# Mutating a nanobody against the copper chaperone PCu(A)C

The target was the copper chaperone PCu(A)C from Pseudomonadota.

Target sequence: MLRTLFLATAICLAAMTANAHDYKLGELTIQHPWARASAGMAGAGGAFFTIVNGGASDKLLKAEADVSKVVELHTHIKDGEVMRMRQVPDIDVAGGTETKLQPGGLHVMLIGLKAPLKEGQVFPLTLTFEKAGSVTVEVQVQGVASSQPSHGPAVQDKKQEMQHKGH

Starting nanobody, numbered sequentially: QVQLVETGGGLVQAGGSLRLSCATSGFILSRNDSGWYRQAPGKERELVASIFSDGRTYYADSVKGRFTISRDNAKNTISLEMNSLKPDDTAVYYCNILRLNGGFEENWGQGTQVTVSS

This is the structural model for those sequences.
């Protein structure tokens, strides 16, 4: 009658911490996956996170999500005198470093959203690395309402009262 | 200023064809992703086809083999050739440009109605 008390308590604690902040895949840690809520009739969106690589250099090869028709990896490239965002086949994840996907930088592009992304929504995103394999993370849709003069809000010939402070 | 104007919609019998055109101004099409979306009554807007800045294309499964997206950079036009039309293709069709300078800037036309009768 004394042998059934050992197992019940330990299992509940482990499950709670796995969903809080970080997702581990071998020597990689995926931190704080988030997306912006959609404004109006949005056809595209972006997902962002940080990859902490405590091991050897790797590559993010692919991202998959059911919230859109097309999912792409984007990065900056130098195109003459300007920097442009372009689709790339992969994102380098150098060993012993952090790689940040953030607004105005590297990101996961969600093209052809099946429905607008709503603040408070959570959706799965599967990331596939060349060496470490695959991990599915939960992306938290956050509002960026109001605050941000948003990203390049005015065209280059702005005559509006738009704020230019980026994130 | 930027502008997108769709033309070429109309009423067509099932099995027929239409060609949609999107006249654009204020864009450099070779530097941006472009696409056609559609919205049927009571449904969410859905991506039909894309042509990316590098020339790659995407088609929704429901239109593969029947629709062809194209871009003329010199004339600033994006086109959708629609063949073998079905009643389920009935929707308002919108062209869209995602401006890659400055991230997720989306630009939409006003839409053109396509009605496919059986």
């Amino acid at each position: 009658m004394l042998r059934t008390l050992f197992l019940a308590t330990a299992i509940c604690l482990a499950a709670m911490t796995a969903n809080a902040h970080d997702y581990k895949l071998g020597e990689l840690t995926i931190q704080h996956p988030w997306a912006r809520a959609s404004a109006g009739m949005a056809g595209a969106g972006g997902a962002f996170f940080t990859i902490v690589n405590g091991g050897a250099s790797d590559k993010l090869l692919k991202a998959e999500a059911d919230v859109s028709k097309v999912v792409e990896l984007h990065t900056h490239i130098k195109d003459g005198e300007v920097m442009r965002m372009r689709q790339v086949p992969d994102i380098d994840v150098a060993g012993g470093t952090e790689t940040k996907l953030q607004p105005g930088g590297l990101h996961v592009m969600l093209i052809g959203l099946k429905a607008p992304l709503k603040e408070g929504q959570v959706f799965p995103l599967t990331l596939t690395f060349e060496k470490a394999g695959s991990v599915t993370v939960e992306v938290q849709v956050q509002g960026v309402a109001s605050s941000q003069p948003s990203h390049g809000p005015a065209v280059q010939d702005k005559k509006q009262e738009m704020q230019h402070k980026g994130h | 200023q930027v502008q997108l104007v769709e033309t070429g919609g109309g009423l067509v019998q099932a099995g027929g064809s239409l060609r949609l055109s999107c006249a654009t101004s204020g864009f450099i099409l070779s530097r941006n992703d472009s696409g056609w979306y559609r919205q049927a009554p009571g449904k969410e807007r859905e991506l039909v086809a894309s042509i990316f800045s590098d020339g790659r294309t995407y088609y929704a499964d429901s239109v593969k083999g029947r629709f062809t997206i194209s871009r003329d950079n010199a004339k600033n036009t994006i086109s959708l050739e629609m063949n073998s039309l079905k009643p389920d293709d009935t929707a308002v069709y919108y062209c869209n440009i995602l401006r890659l300078n400055g991230g997720f800037e989306e630009n939409w036309g006003q839409g053109t109605q396509v009605t496919v009768s059986s």

All structures and outcomes here were computed, so a prediction, not an assay, decided each verdict.

## 1. Positions 52, 98 and 106

The first mutant changed the nanobody's Phe52 to Arg in CDR2, and Leu98 to Trp and Glu106 to Val in CDR3. The starting design, the first incumbent, had no reliable pose from which to read contacts. The predicted binding call was a loss. The mutant had none either, leaving the cause unclear.

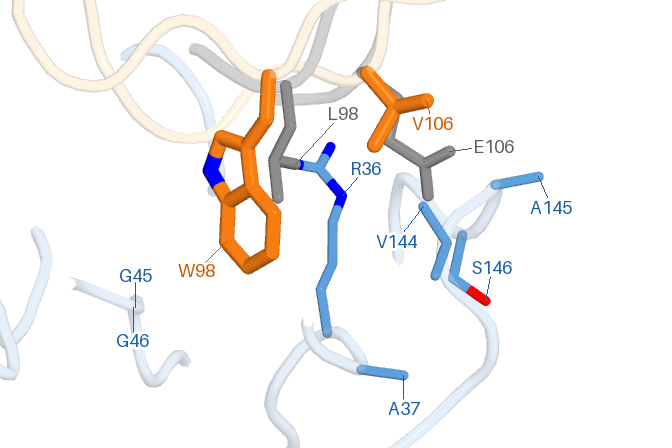
Glu106 to Val and Leu98 to Trp near target Arg36, Gly45 and Val144, with the old binder laid onto the new pose (old side chains gray, new orange, target blue). Each close-up shows one of several predicted models, with close polar atoms joined by dashes; the text counts only contacts that most of the models share.

## 2. Positions 33, 105 and 106

Asp33 to Phe in CDR1 joined Glu105 to Pro and Glu106 to Gln in CDR3, removing three acids with no known partners. This mutant was dropped, being predicted to bind worse. Its placement also remained uncertain.

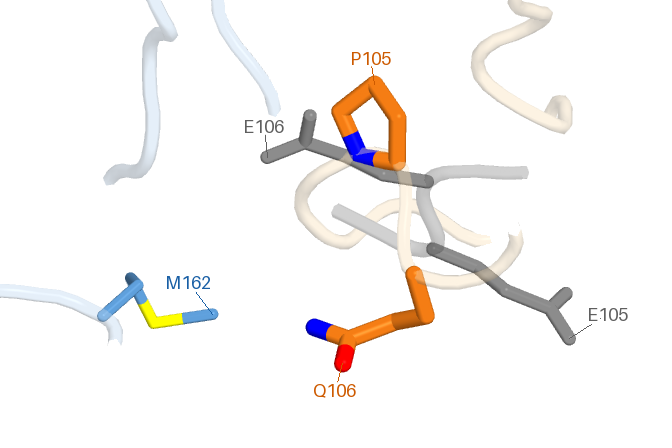
Glu106 to Gln and Glu105 to Pro near target Met162, with the old binder laid onto the new pose.

## 3. Positions 56, 100 and 103

Arg56 to Ser in CDR2 came with Leu100 to Glu and Gly103 to Glu in CDR3, again at sites without assignable contacts. Predicted affinity decreased. The more acidic nanobody still found no convincing pose.

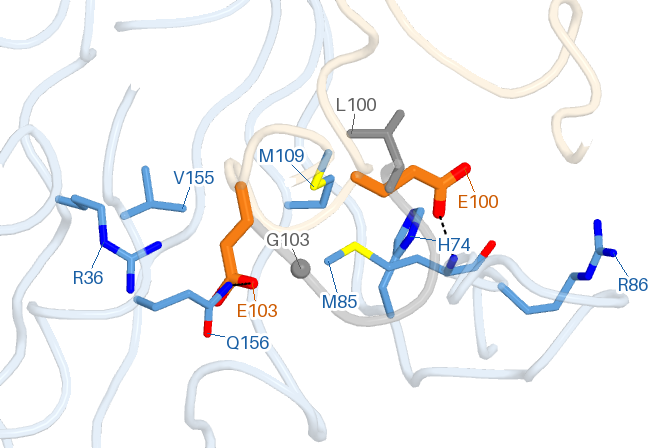
Leu100 to Glu and Gly103 to Glu near target Arg36, Met85 and Arg86, with the old binder laid onto the new pose.

## 4. Positions 32, 99, 101 and 104

Asn32 to Asp in CDR1 accompanied Arg99 to Lys, Asn101 to Lys and Phe104 to Met in CDR3. None of the old residues had a defined partner. The predicted call was a large gain, making this the incumbent.

A credible pose appeared. Asp32 formed a salt bridge with target Arg84, Lys99 grazed target Met85, and Lys101 lay against target Val82. Met104 nestled against the target's Ala44, Gly45, Met85 and Met109. Charge pairing and nonpolar packing probably both helped, though no mutation was isolated.

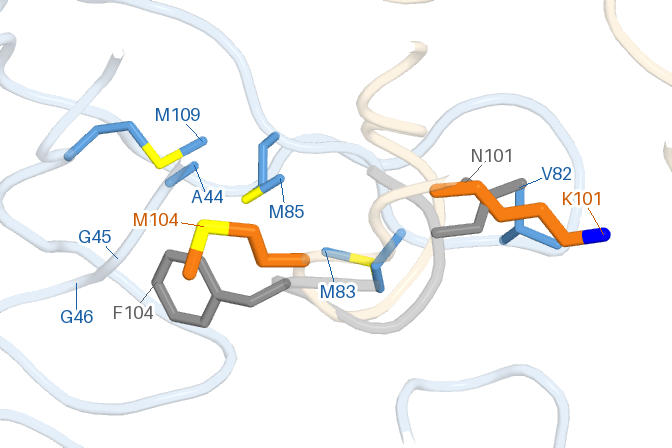
Phe104 to Met and Asn101 to Lys, with target Ala44, Val82, Met85 and Met109.

## 5. Positions 99, 101 and 104

Lys99 to Arg, Lys101 to Gly and Met104 to Phe altered the CDR3 residues touching target Met85, Val82 and the patch around Met109, respectively. The mutant was predicted to bind better and became the incumbent.

Arg99 still grazed target Met85, and Gly101 only brushed the target from Val82 to Arg84. Phe104 covered target Ala44, Gly45 and Met109 but left Met85. These contacts did not explain the gain.

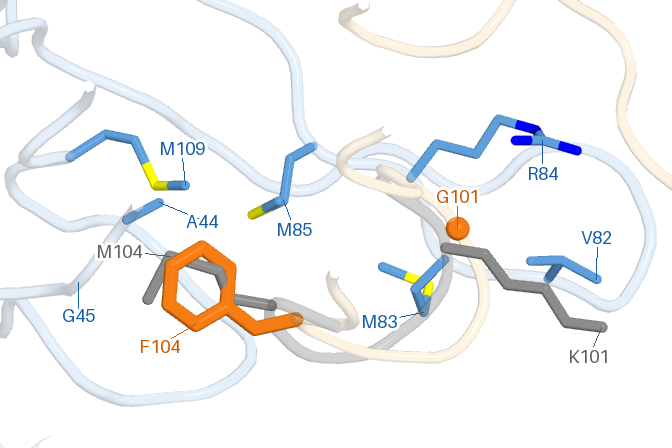
Met104 to Phe and Lys101 to Gly, with target Ala44, Gly45, Val82 and Met109.

## 6. Position 101

Gly101 to Lys restored a side chain where CDR3 brushed target Val82, Met83 and Arg84. Predicted affinity held roughly level, and the incumbent stayed. The lysine scarcely reached target Val82 and Met83, so it apparently added little in this background.

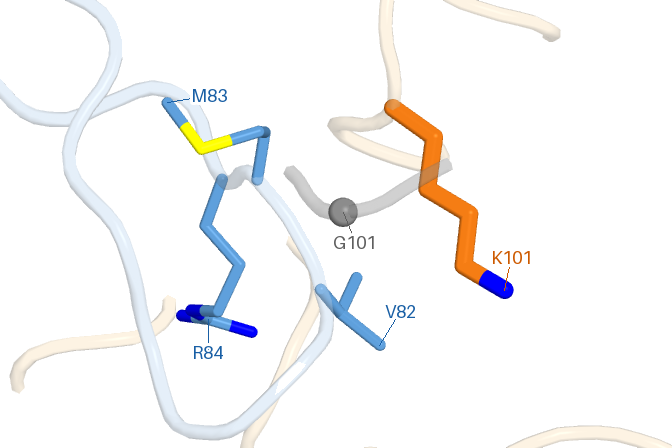
Gly101 to Lys beside target Val82, Met83 and Arg84.

## 7. Position 98

Leu98 to Ile reshaped a CDR3 side chain resting on target Ala44 and Met109. The predicted call was a large loss. Isoleucine kept target Met109 but lost Ala44. It matches leucine in size but branches nearer the backbone, suggesting that shape mattered here beyond hydrophobicity.

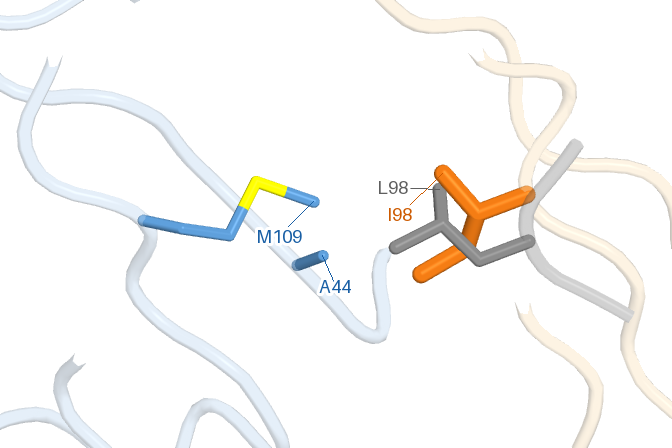
Leu98 to Ile beside target Ala44 and Met109.

## 8. Positions 31, 101 and 104

Arg31 to Asp in CDR1 joined Gly101 to Lys and Phe104 to Met. Arg31 had paired with target Asp79 while pressing against the like-charged target Arg84. Gly101 had brushed that same strand, and Phe104 had covered target Ala44, Gly45 and Met109. Predicted to bind better, this mutant was kept as the incumbent.

Asp31 made a salt bridge and a backbone hydrogen bond with target Arg84. Lys101 lay along target Val82 and, despite their like charges, Arg84, while Met104 met target Met85 and Met109. Turning repulsion into attraction at position 31 plausibly contributed, but three residues had changed.

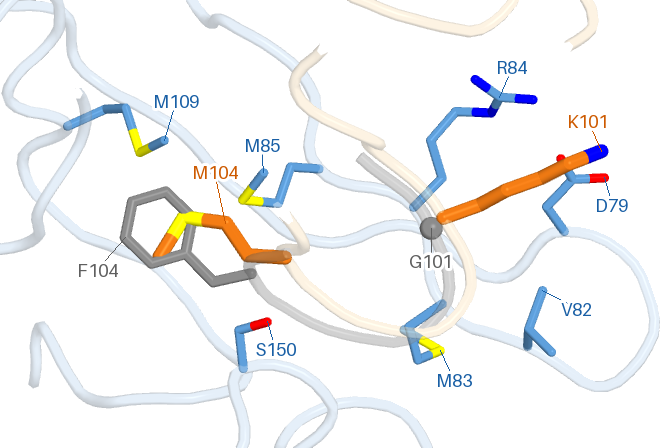
Phe104 to Met and Gly101 to Lys, with target Val82, Arg84, Met85 and Met109.

## 9. Position 31

Asp31 to Asn removed the charge paired with target Arg84 while preserving size. Predicted affinity decreased. Asn31 still touched that arginine, but the salt bridge and hydrogen bond vanished, and the nanobody's Lys101 lost contact with it too. The negative charge therefore seemed useful in this pose.

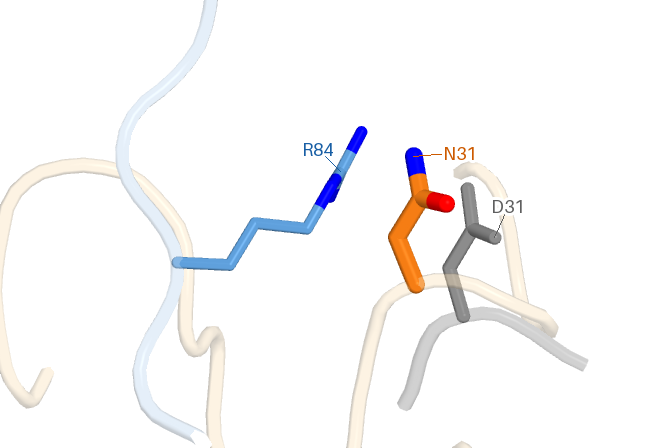
Asp31 to Asn beside target Arg84.

## 10. Positions 56, 98 and 106

The mutations were Arg56 to Phe, Leu98 to Ile and Glu106 to Phe. Arg56 had paired with target Glu72, Leu98 had rested on target Ala44, and Glu106 had hydrogen-bonded to the backbone of target Gly43 and Ala44. The predicted call was a large loss.

No reliable pose remained. Phenylalanine could replace neither polar interaction, although Ile98, already costly alone, might have sufficed to cause the loss.

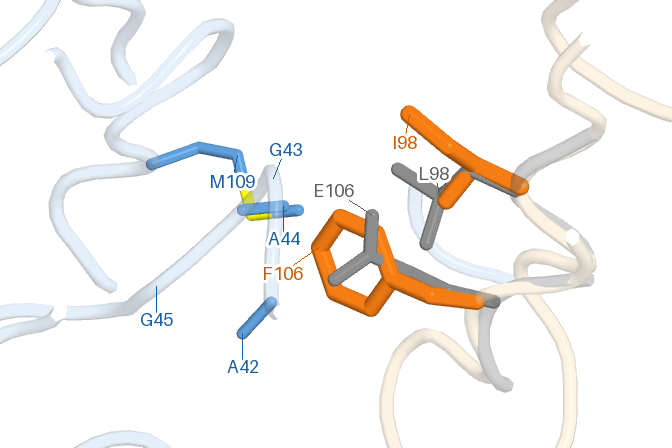
Glu106 to Phe and Leu98 to Ile, laid onto the earlier pose near target Gly43, Ala44 and Met109.

## 11. Positions 56, 101, 104 and 106

This mutant combined Arg56 to Leu, Lys101 to Gly, Met104 to Pro and Glu106 to Arg. In order, the old residues had engaged the target at Glu72, at Val82 and Arg84, at Met85 and Met109, and along Ala42 to Ala44. It was dropped, with far worse predicted binding.

Its placement became uncertain. Glycine had been tolerated at 101 before, so suspicion fell on the removed salt bridge, the backbone-constraining proline and the charge reversal.

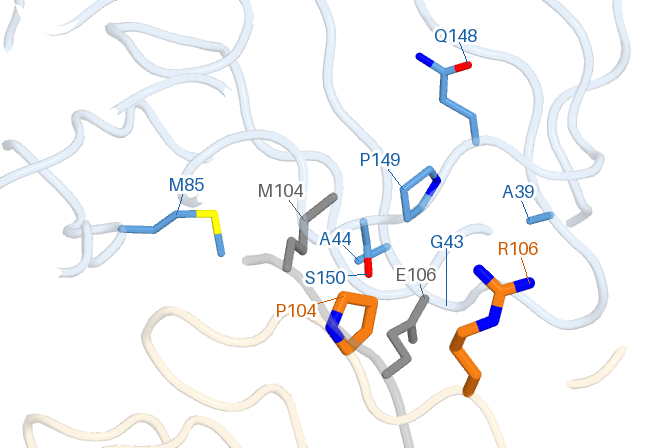
Met104 to Pro and Glu106 to Arg, laid onto the earlier pose near target Gly43, Ala44 and Met85.

## 12. Positions 31, 56, 58 and 99

Asp31 to Pro, Arg56 to Gly, Tyr58 to Ile and Arg99 to Asn spanned all three CDRs. Asp31 and Arg56 had paired with target Arg84 and Glu72, Tyr58 had covered target Lys69 and Val70, and Arg99 had grazed target Met85. Predicted affinity fell sharply. No dependable pose survived, perhaps because two salt bridges and an aromatic contact were removed together.

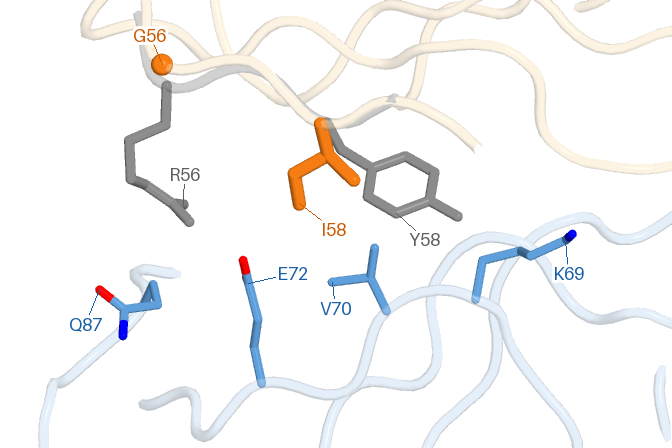
Tyr58 to Ile and Arg56 to Gly, laid onto the earlier pose near target Lys69, Val70 and Glu72.

## 13. Positions 31, 102 and 104

Asp31 to Lys came with Gly102 to Arg and Met104 to Phe. Asp31 had paired with target Arg84, Gly102 had shared a backbone hydrogen bond with target Met83, and Met104 had touched target Met85 and Met109. The predicted call was a loss.

The pose shifted. Lys31 paired with target Asp79 instead, Arg102 kept the backbone bond, and Phe104 added target Ala44 and Gly45. Elsewhere, framework Glu46 lost its salt bridge to target Lys69, and Lys101 left target Val82. The new contacts apparently did not repay those given up.

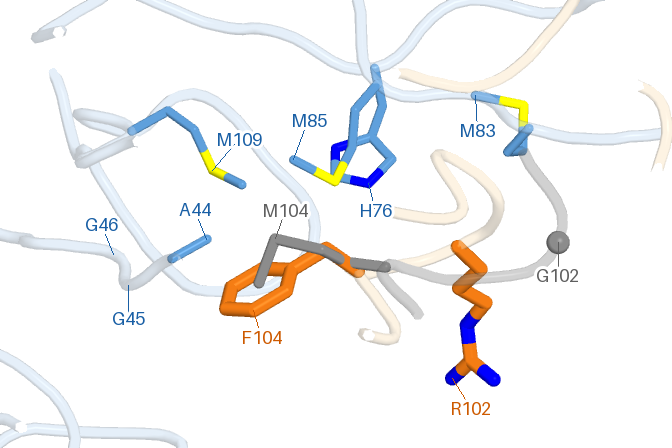
Met104 to Phe and Gly102 to Arg, with target Ala44, Met83, Met85 and Met109.

## 14. Positions 31, 58, 100 and 103

The mutations were Asp31 to Ile, Tyr58 to Asp, Leu100 to Tyr and Gly103 to Arg. Asp31 had held target Arg84, and Tyr58 target Lys69 and Val70. Leu100 had met target Met85 through packing and a backbone hydrogen bond, while Gly103 had skimmed target Met83 and Ser150. The mutant was predicted to bind far worse and was discarded.

It had no trustworthy pose. Lost contacts or added bulk in CDR3 could each have been responsible.

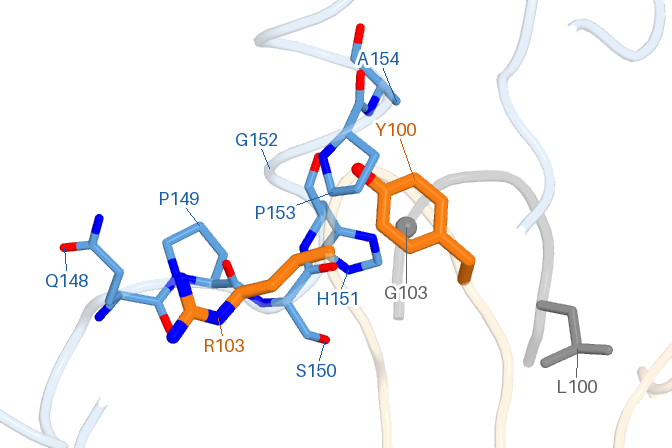
Leu100 to Tyr and Gly103 to Arg, laid onto the earlier pose near target Gln148, Ser150 and His151.

## 15. Positions 98, 99 and 102

Leu98 to Phe, Arg99 to Lys and Gly102 to Asp changed CDR3 residues touching target Ala44, Met85 and the Met83 backbone, respectively. Predicted affinity decreased greatly. The pose became unreliable. Lys99 had been compatible with docking earlier, so the ring at 98 or the acid at 102 seemed likelier causes.

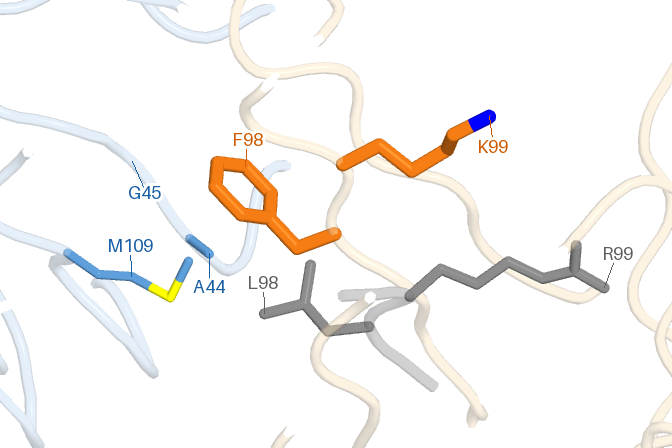
Leu98 to Phe and Arg99 to Lys, laid onto the earlier pose near target Ala44, Gly45 and Met109.

## 16. Position 107

Asn107 to Asp added a charge at the end of CDR3, where the asparagine had no lasting target contact. The predicted call was a gain, and the mutant became the incumbent. The pose shifted, yet Asp107 had no lasting contact either, so any benefit was presumably indirect.

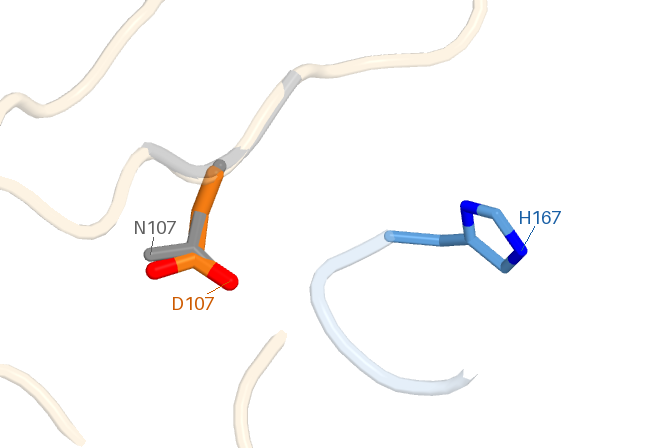
Asn107 to Asp, with target His167.

## 17. Positions 58, 102 and 104

Tyr58 to His accompanied Gly102 to Ser and Met104 to Ile. Tyr58 had covered target Lys69 and Val70, Gly102 had skimmed target Met83, and Met104 had lain against target Gly45, Met85 and Met109. This mutant was rejected, with far worse predicted binding.

No convincing pose remained. A smaller ring, a less flexible loop or branching at 104 might each have spoiled the fit.

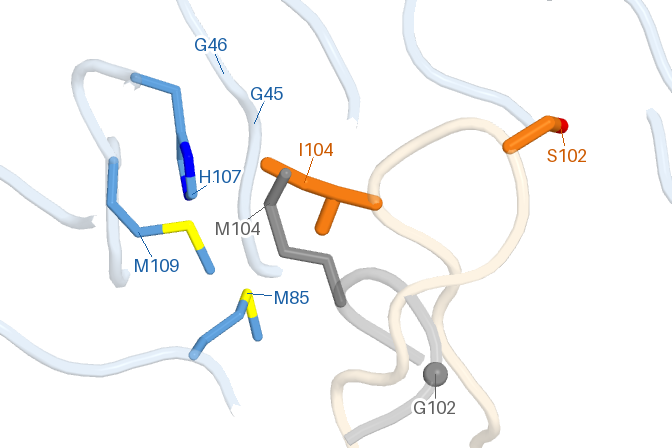
Met104 to Ile and Gly102 to Ser, laid onto the earlier pose near target Gly45, Met85 and Met109.

## What the target wanted

The best design was mutant 16, confidently docked and predicted to bind far better than the start. It carried Arg31 to Asp, Asn32 to Asp, Asn101 to Lys, Phe104 to Met and Asn107 to Asp.

Final sequence: QVQLVETGGGLVQAGGSLRLSCATSGFILSDDDSGWYRQAPGKERELVASIFSDGRTYYADSVKGRFTISRDNAKNTISLEMNSLKPDDTAVYYCNILRLKGGMEEDWGQGTQVTVSS

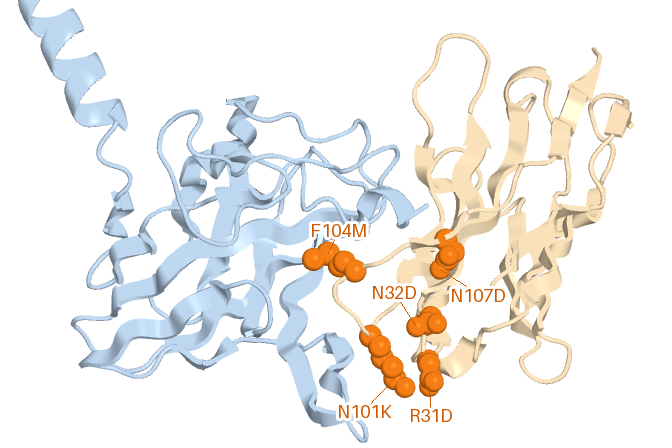
The final complex, with the target pale blue, the nanobody pale orange and side chains differing from the start as orange spheres.

The predictions favored nonpolar CDR3 side chains on the target's alanine, glycine and methionine surface. Leu98 sat on target Ala44, Leu100 packed and hydrogen-bonded with target Met85, and Met104 covered target Gly45, Met85 and Met109. Phenylalanine also served at 104.

Around this core they favored complementary charges, with the nanobody's Glu46, Arg56 and Lys101 pairing with target Lys69, Glu72 and Asp79, respectively. Aspartate beat asparagine at 31, although its bridge to target Arg84 was not evident in the final pose, and also at 107, for unexplained reasons.

Glu106 and framework Tyr37 and Trp108 hydrogen-bonded to the target backbone between Met41 and Ala44. Tyr58 covered target Lys69 and Val70, while framework Arg45 and Leu47 added packing against target Met41 and Ile111, respectively.

The predictions argued most directly against isoleucine at 98 and against neutralizing Asp31. Replacing Arg56, Tyr58, Leu100, Gly102, Gly103 or Glu106 also accompanied predicted losses, but always alongside other mutations, so their individual importance remained uncertain.